Q: The target is a PepSY domain-containing protein from Pseudoalteromonas: MRLSVCFLLFTCLTCTQVLGQTPKGEPISKKQAVELALAECQGRTLKITEQSDDYIVRILRDDGRVVDIRVDKKNGTVKKD

The starting antibody Fv, numbered sequentially along each chain, is: VH: QVQLVQSGAEVKKPGASVKVSCKASGYTDTNYVYSWVRQAPGQGLEWMGVIFSDDEPDYAQKLQGRVTMTTDTSTSTAYMELRSLRSDDTAVYYCARIGDLEWSVWGQGTTVTVSS VL: DIQMTQSPSSLSASVGDRVTITCRASEDLIKPISWYQQKPGKAPKLLIYAANKHLTGVPSRFSGSGSGTDFTLTISSLQPEDFATYYCQQEMDFETFGQGTKLEIK

Backbone model:
Amino acid sequence: MRLSVCFLLFTCLTCTQVLGQTPKGEPISKKQAVELALAECQGRTLKITEQSDDYIVRILRDDGRVVDIRVDKKNGTVKKD
Amino acid sequence: QVQLVQSGAEVKKPGASVKVSCKASGYTDTNYVYSWVRQAPGQGLEWMGVIFSDDEPDYAQKLQGRVTMTTDTSTSTAYMELRSLRSDDTAVYYCARIGDLEWSVWGQGTTVTVSS
Amino acid sequence: DIQMTQSPSSLSASVGDRVTITCRASEDLIKPISWYQQKPGKAPKLLIYAANKHLTGVPSRFSGSGSGTDFTLTISSLQPEDFATYYCQQEMDFETFGQGTKLEIK
Repeated sequence: MRLSVCFLLFTCLTCTQVLGQTPKGEPISKKQAVELALAECQGRTLKITEQSDDYIVRILRDDGRVVDIRVDKKNGTVKKD
Repeated sequence: QVQLVQSGAEVKKPGASVKVSCKASGYTDTNYVYSWVRQAPGQGLEWMGVIFSDDEPDYAQKLQGRVTMTTDTSTSTAYMELRSLRSDDTAVYYCARIGDLEWSVWGQGTTVTVSS
Repeated sequence: DIQMTQSPSSLSASVGDRVTITCRASEDLIKPISWYQQKPGKAPKLLIYAANKHLTGVPSRFSGSGSGTDFTLTISSLQPEDFATYYCQQEMDFETFGQGTKLEIK
């Protein structure tokens, strides 16, 4: 009984809350899109473009390369361009 | 150690154009991002635009159509050209380069005076 | 555009005083903001980035804090060289600056 039920429940609840936690029926916010994009690709955000179905987050990586990360507005799915 | 050195002061008439250069020296990587900022006399800082190493520039809406930003990676030099100058374009123009450890390296500024 | 509103516009203080300058963003920021010091005739100088991280060589009397929409710069004991104009800047979506706070000697 060294793995407490609270620890396992907390881990599951935390994972569930992190992975899909947006208000029901609301698209993800610009801030949430940036959080998801930075989790995929570390760096500094340069520009956020809002399209009809996606956010495009432009990131300057530590190596000086610029990448665009596409984030779906409805579910937060990250697509790397 | 990284320095941005800008071209010298300019005096222009309304309707003319100005092109300001910004040369990077020191331990520079040609893949960084350059921002341009101006400051009218007695006023705050106004962002003008940014140029990405491998993409098209993005300009402030107010300046769209009058400004062109370019880079020459072989000389580590960024350029900003402002066309159809007006008296309210009188300002000090700064370049700033974004890098990982030198997050905001600024040029010394270029004074552009627009007067008839 | 994300707008940055600084308060106050100007501030008079004496050497040794503690001062606080605030900056409010028009929308939540994921990435903290930067604080710049500018003296007359000089380019702006970065002091604080990521809301609370010092650039190398910045004195410890400068501190930044805040998150979301509300951010502060604090100078714990003013020195003669600290009288300048201070700007906040957001870097989440392009770069926009607050209108500045002029810190003057009393």

A: All structures and binding effects here are computed predictions, not laboratory measurements.

Q: Should I expect heavy-chain S53L with light-chain E95D to boost binding?

A: No, expect no real change. Neither the start nor this variant has a reliable placement on the target, so contacts explain nothing. The start remains the baseline.

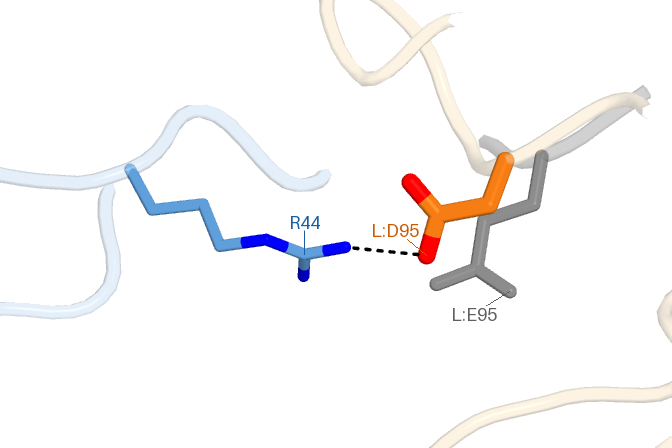
Light-chain E95D near target Arg44, with the old side chain gray, the new one orange and the target blue. These views use one predicted model apiece and draw its polar contacts as dashes; some don't hold up in repeat predictions, and the text doesn't count them.

Q: Does heavy-chain F52Q with light-chain D93I weaken or strengthen the association?

A: It is predicted to do neither. Heavy-chain Gln52 grazes target Leu46, Arg58 and Val66, and light-chain Ile93 rests against target Lys31 and Val34. These contacts bring no evident advantage, and the baseline stays.

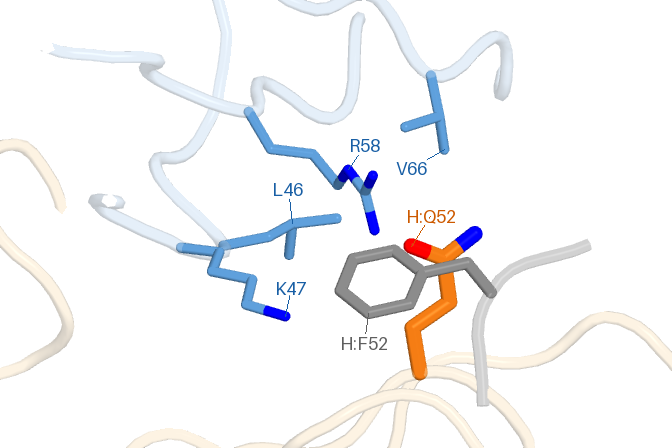
Heavy-chain F52Q with target Leu46, Lys47, Arg58 and Val66.

Q: Tell me whether heavy-chain V33L with light-chain L29Y affects binding.

A: It seems to: predicted binding weakens. Both side chains grow, but without a dependable structure before or after, the cause is unclear. Both mutations are dropped.

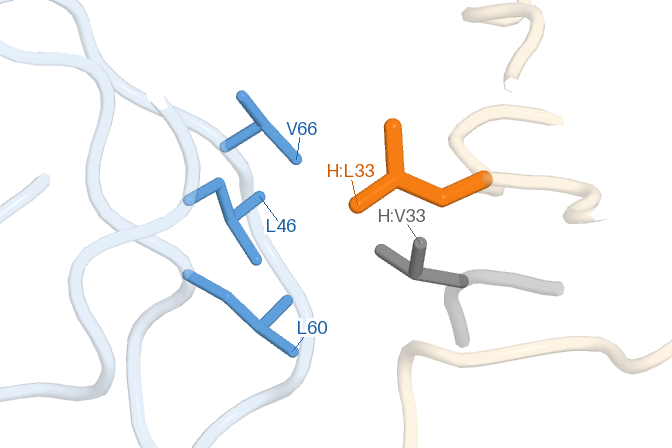
Heavy-chain V33L with target Leu46, Leu60 and Val66.

Q: Is heavy-chain D55K with light-chain F94Q an upgrade over the baseline?

A: Yes, it's a predicted upgrade, and the binder now settles into a defined position. Heavy-chain Lys55 lies against target Arg58 and Val66 and forms a salt bridge with target Asp68, which the old aspartate might have repelled. Light-chain Gln94 makes a backbone-to-backbone hydrogen bond with target Leu46. Either mutation could be responsible, and both enter the baseline.

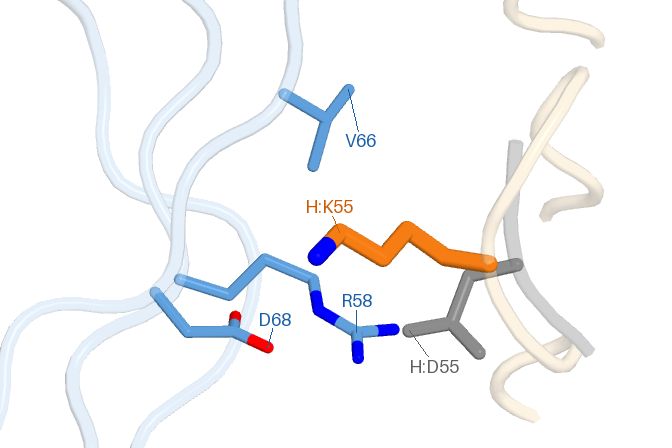
Heavy-chain D55K with target Arg58, Val66 and Asp68.

Q: Could heavy-chain D58G and I98P with light-chain I30Y weaken the interaction?

A: Yes, they are predicted to weaken it, and the placement becomes uncertain again. In the baseline, heavy-chain Asp58 forms salt bridges with target Lys47 and Arg58, heavy-chain Ile98 brushes target Arg44 and Leu60, and light-chain Ile30 sits against target Lys31, Val34 and Glu35. Lost charge pairing, a proline-constrained loop or a bulky ring could each disturb this arrangement. None is kept.

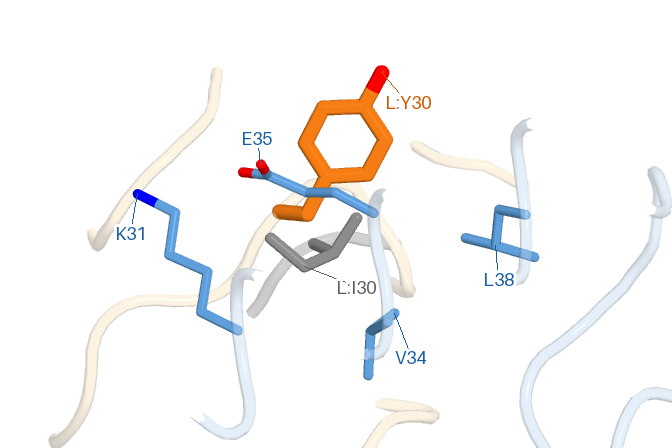
Light-chain I30Y with target Lys31, Val34, Glu35 and Leu38.

Q: Consider heavy-chain N31L with light-chain E95Y. Does it raise, lower or preserve binding?

A: It raises predicted binding. Light-chain Glu95 has no lasting contact, whereas Tyr95 hydrogen-bonds to the backbone of target Leu46. Heavy-chain Leu31 touches target Gly64 more lightly than asparagine does.

The light chain also readjusts: its Ile30 trades target Glu35 for Lys30 and Ile48, its Lys31 replaces its Met92 in hydrogen-bonding to target Thr45, and its Asp28 loses a salt bridge to target Lys31. Engaging the target strand's backbone plausibly helps, though neither mutation is tested alone. Both join the baseline.

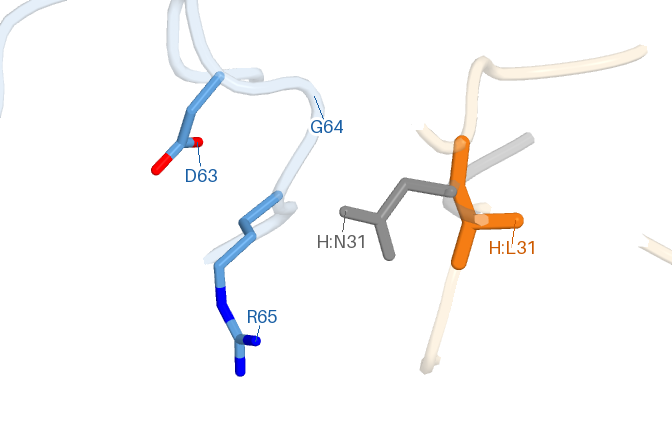
Heavy-chain N31L with target Asp63, Gly64 and Arg65.

Q: Should I expect light-chain I30L and D93Q to boost binding?

A: No, expect a decline. Light-chain Ile30 nestles against target Lys30, Lys31, Val34 and Ile48, while the differently branched leucine keeps only Lys31. Light-chain Gln93 also loses the aspartate's contact with target Thr49. Either loss may matter, and the baseline stands.

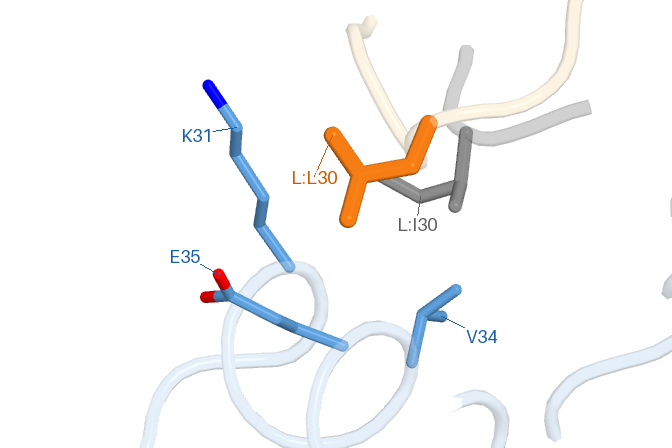
Light-chain I30L with target Lys31, Val34 and Glu35, the old binder overlaid on the new pose.

Q: Does heavy-chain K55N with light-chain I30Y weaken or strengthen the association?

A: It weakens it greatly in the prediction, and the binder shifts. The shorter, neutral heavy-chain Asn55 gives up the salt bridge to target Asp68 and the packing against Arg58 and Val66. Light-chain Tyr30 keeps target Lys31 and Val34 but loses Lys30 and Ile48. Loosening two separate patches may explain the size of the drop. Neither mutation is retained.

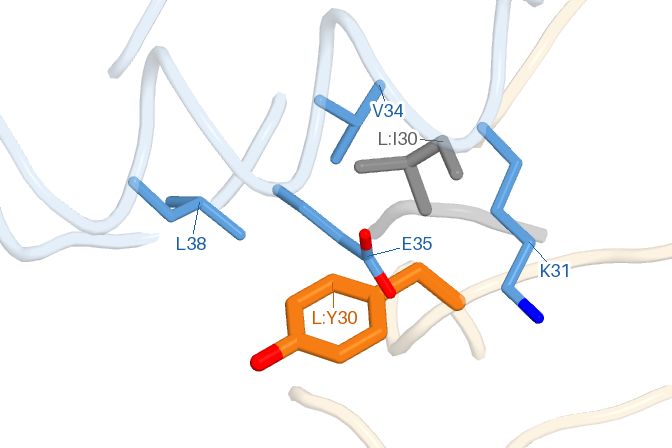
Light-chain I30Y with target Lys31, Val34, Glu35 and Leu38, the old binder overlaid on the new pose.

Q: Tell me whether heavy-chain F52Y and S53W affect binding.

A: They seem to: modelled binding weakens. Heavy-chain Tyr52 covers target Leu46, Arg58 and Val66 as phenylalanine does. Heavy-chain Trp53 leans on target Arg65, where serine only skims Gly64 and Val66. Despite gains elsewhere, heavy-chain Ile98 loses packing with target Leu60, as does light-chain Ile30 with target Ile48. The added bulk may unsettle the wider fit, so the baseline is unchanged.

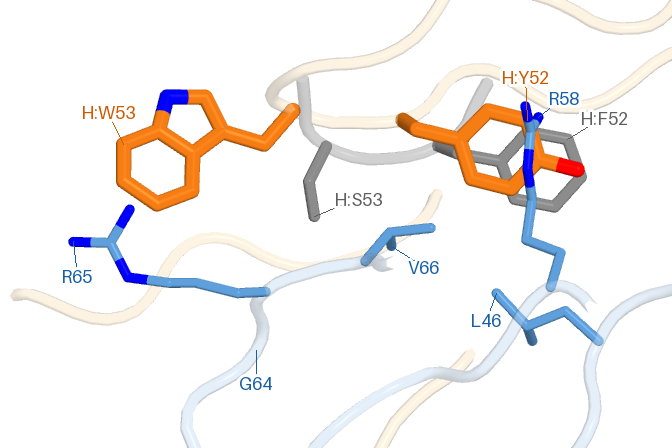
Heavy-chain F52Y and S53W with target Leu46, Arg58, Gly64, Arg65 and Val66.

Q: Are heavy-chain D100S and E102G with light-chain I30V an upgrade over the baseline?

A: Yes, they're a computed upgrade, though the contacts don't readily explain it. Heavy-chain Ser100 loses Asp100's backbone hydrogen bond to target Arg44, and heavy-chain position 102 only grazes that arginine either way. Light-chain Val30 keeps target Lys30 and Lys31 but releases Val34 and Ile48.

Light-chain Tyr95 gains packing against target Leu46, while the heavy chain loses its salt bridge to target Asp68 and its packing with Leu60. Smaller residues might let the loops settle more comfortably. All three mutations carry forward.

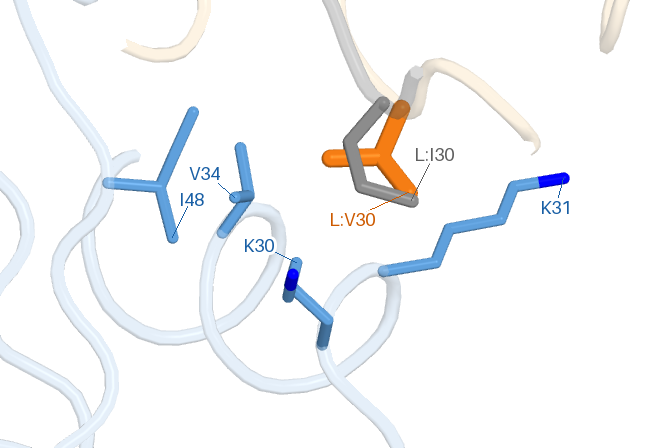
Light-chain I30V with target Lys30, Lys31, Val34 and Ile48.

Q: Could heavy-chain L31I and F52L weaken the interaction?

A: Yes, weakening is expected. Heavy-chain Leu52 keeps target Arg58 and Val66 but misses Leu46, which the phenylalanine ring reaches. Heavy-chain Ile31 sits more loosely at target Gly64. The third heavy-chain loop gains backbone hydrogen bonds to target Arg44, but light-chain Lys31 loses its bond to target Thr45. Reduced hydrophobic cover is one plausible cause, and both mutations are discarded.

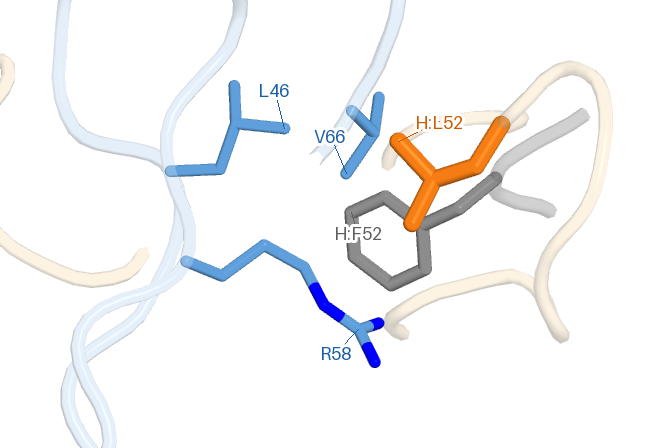
Heavy-chain F52L with target Leu46, Arg58 and Val66.

Q: Consider heavy-chain L31R with light-chain Y49W. Does it raise, lower or preserve binding?

A: It lowers predicted binding sharply. Heavy-chain Arg31 exchanges leucine's packing at target Gly64 for glancing contacts with Asp63, Gly64 and Arg65, the last a like charge. Light-chain position 49, in the framework, skims target Arg44 with either ring. The hydrogen bond to target Thr45 disappears, while the salt bridge to Asp68 returns. These mixed changes only partly explain so large a fall. The baseline holds.

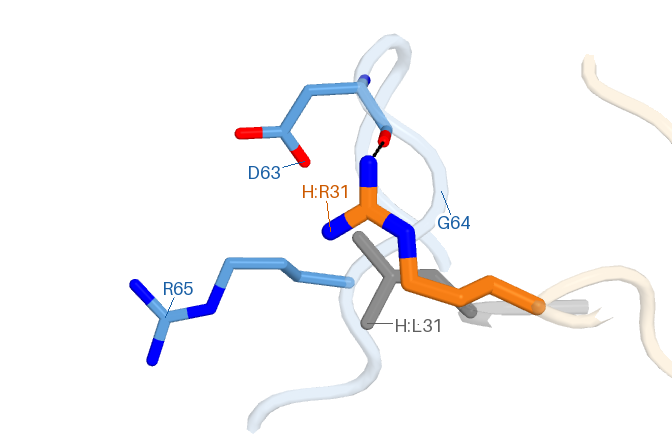
Heavy-chain L31R with target Asp63, Gly64 and Arg65.

Q: Should I expect heavy-chain D54G and G99S to boost binding?

A: No, expect about the same. Heavy-chain Gly54 loses only a faint touch on target Val66, and heavy-chain Ser99 brushes target Arg44 and Leu60 much as glycine does. Heavy-chain Lys55 regains its salt bridge to target Asp68 without evident benefit. Neither mutation is adopted.

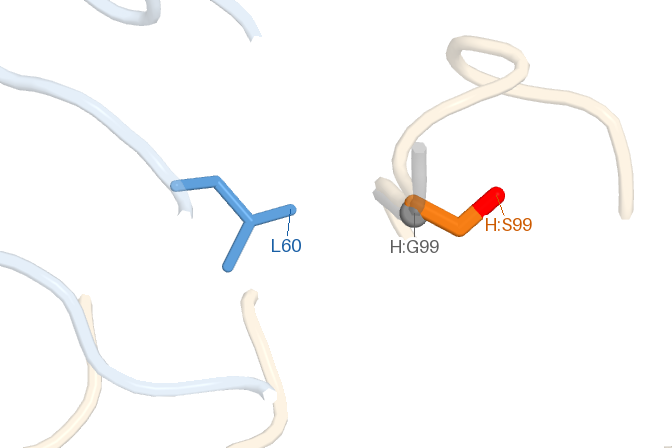
Heavy-chain G99S with target Leu60.

Q: Does heavy-chain I98V with light-chain D93E weaken or strengthen the association?

A: It is predicted to weaken it. Heavy-chain Val98 keeps isoleucine's faint contacts with target Arg44, Leu46 and Leu60, while light-chain Glu93 loses aspartate's slight touch on target Lys47 and Ile48. Such small differences offer no clear explanation, and the baseline stays.

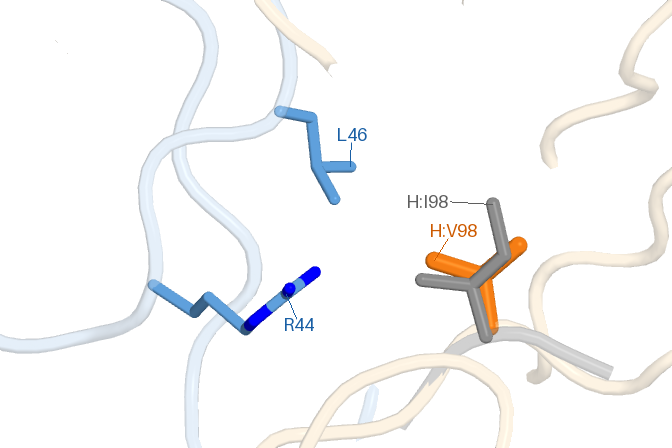
Heavy-chain I98V with target Arg44 and Leu46.

Q: Tell me whether heavy-chain D54Y and D58S affect binding.

A: They seem to: computed binding weakens. Heavy-chain Asp58 both rests against target Lys47 and pairs with its charge, whereas serine offers only a hydrogen bond. Heavy-chain Tyr54 loses a marginal contact with target Val66. The missing charge pair is a likely contributor, even though the bridge to target Asp68 returns. Both mutations are left out.

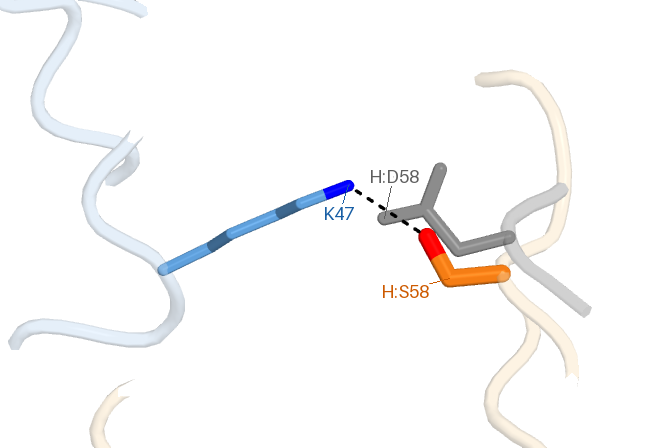
Heavy-chain D58S with target Lys47.

Q: Are heavy-chain L31G and K55G with light-chain D93A an upgrade over the baseline?

A: No, they're a large predicted downgrade. Heavy-chain Gly55 has nothing to lay against target Arg58 and Val66, heavy-chain Gly31 only grazes target Leu60 and Gly64, and light-chain Ala93 keeps just a touch on target Ile48. The bond to target Thr45 goes too. Lost packing and floppier loops may outweigh a new salt bridge between heavy-chain Glu56 and target Arg58. None is kept.

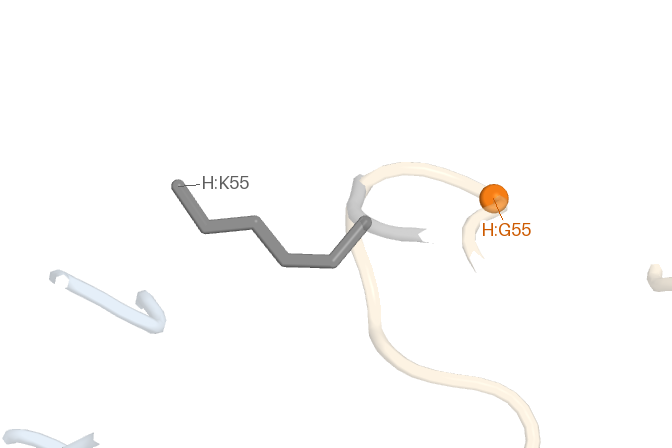
Heavy-chain K55G, the old binder overlaid on the new pose, with no target residue close enough to draw.

Q: Which design comes out best overall?

A: The one carrying heavy-chain N31L, D55K, D100S and E102G with light-chain I30V, F94Q and E95Y. Its predicted binding is far better than the start's, with moderate confidence in the modelled interface.

Its sequence is: VH: QVQLVQSGAEVKKPGASVKVSCKASGYTDTLYVYSWVRQAPGQGLEWMGVIFSDKEPDYAQKLQGRVTMTTDTSTSTAYMELRSLRSDDTAVYYCARIGSLGWSVWGQGTTVTVSS VL: DIQMTQSPSSLSASVGDRVTITCRASEDLVKPISWYQQKPGKAPKLLIYAANKHLTGVPSRFSGSGSGTDFTLTISSLQPEDFATYYCQQEMDQYTFGQGTKLEIK

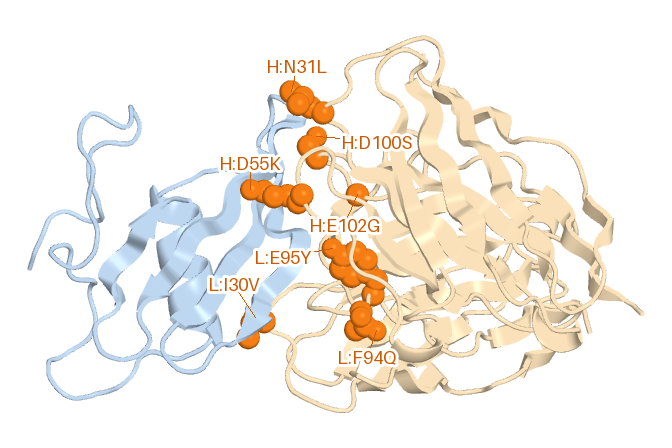
The final complex, with the target pale blue, the binder pale orange and side chains that differ from the start as orange spheres.

Q: What does this target want from a binder?

A: The predictions favor hydrophobic cover over its strands and acidic partners for their basic residues. That means heavy-chain Phe52 across target Leu46, Arg58 and Val66, heavy-chain Asp58 paired with target Lys47, and light-chain Glu91 paired with target Arg44. Heavy-chain Lys55 seems useful for its long side chain against target Arg58 and Val66, since the best design lacks its salt bridge.

They also favor hydrogen bonds to the target's backbone, from light-chain Lys31, Tyr95 and Met92 to target Thr45, Leu46 and Ile48 respectively. A compact valine or isoleucine at light-chain position 30 suits the target helix, and heavy-chain Leu31 suits target Gly64.

They disfavor shortening heavy-chain Lys55, neutralizing heavy-chain Asp58, replacing heavy-chain Phe52 or Leu31 or light-chain Asp93 in the established interface, and putting tyrosine or leucine at light-chain position 30. Because every variant combines mutations, each single-position preference remains an inference.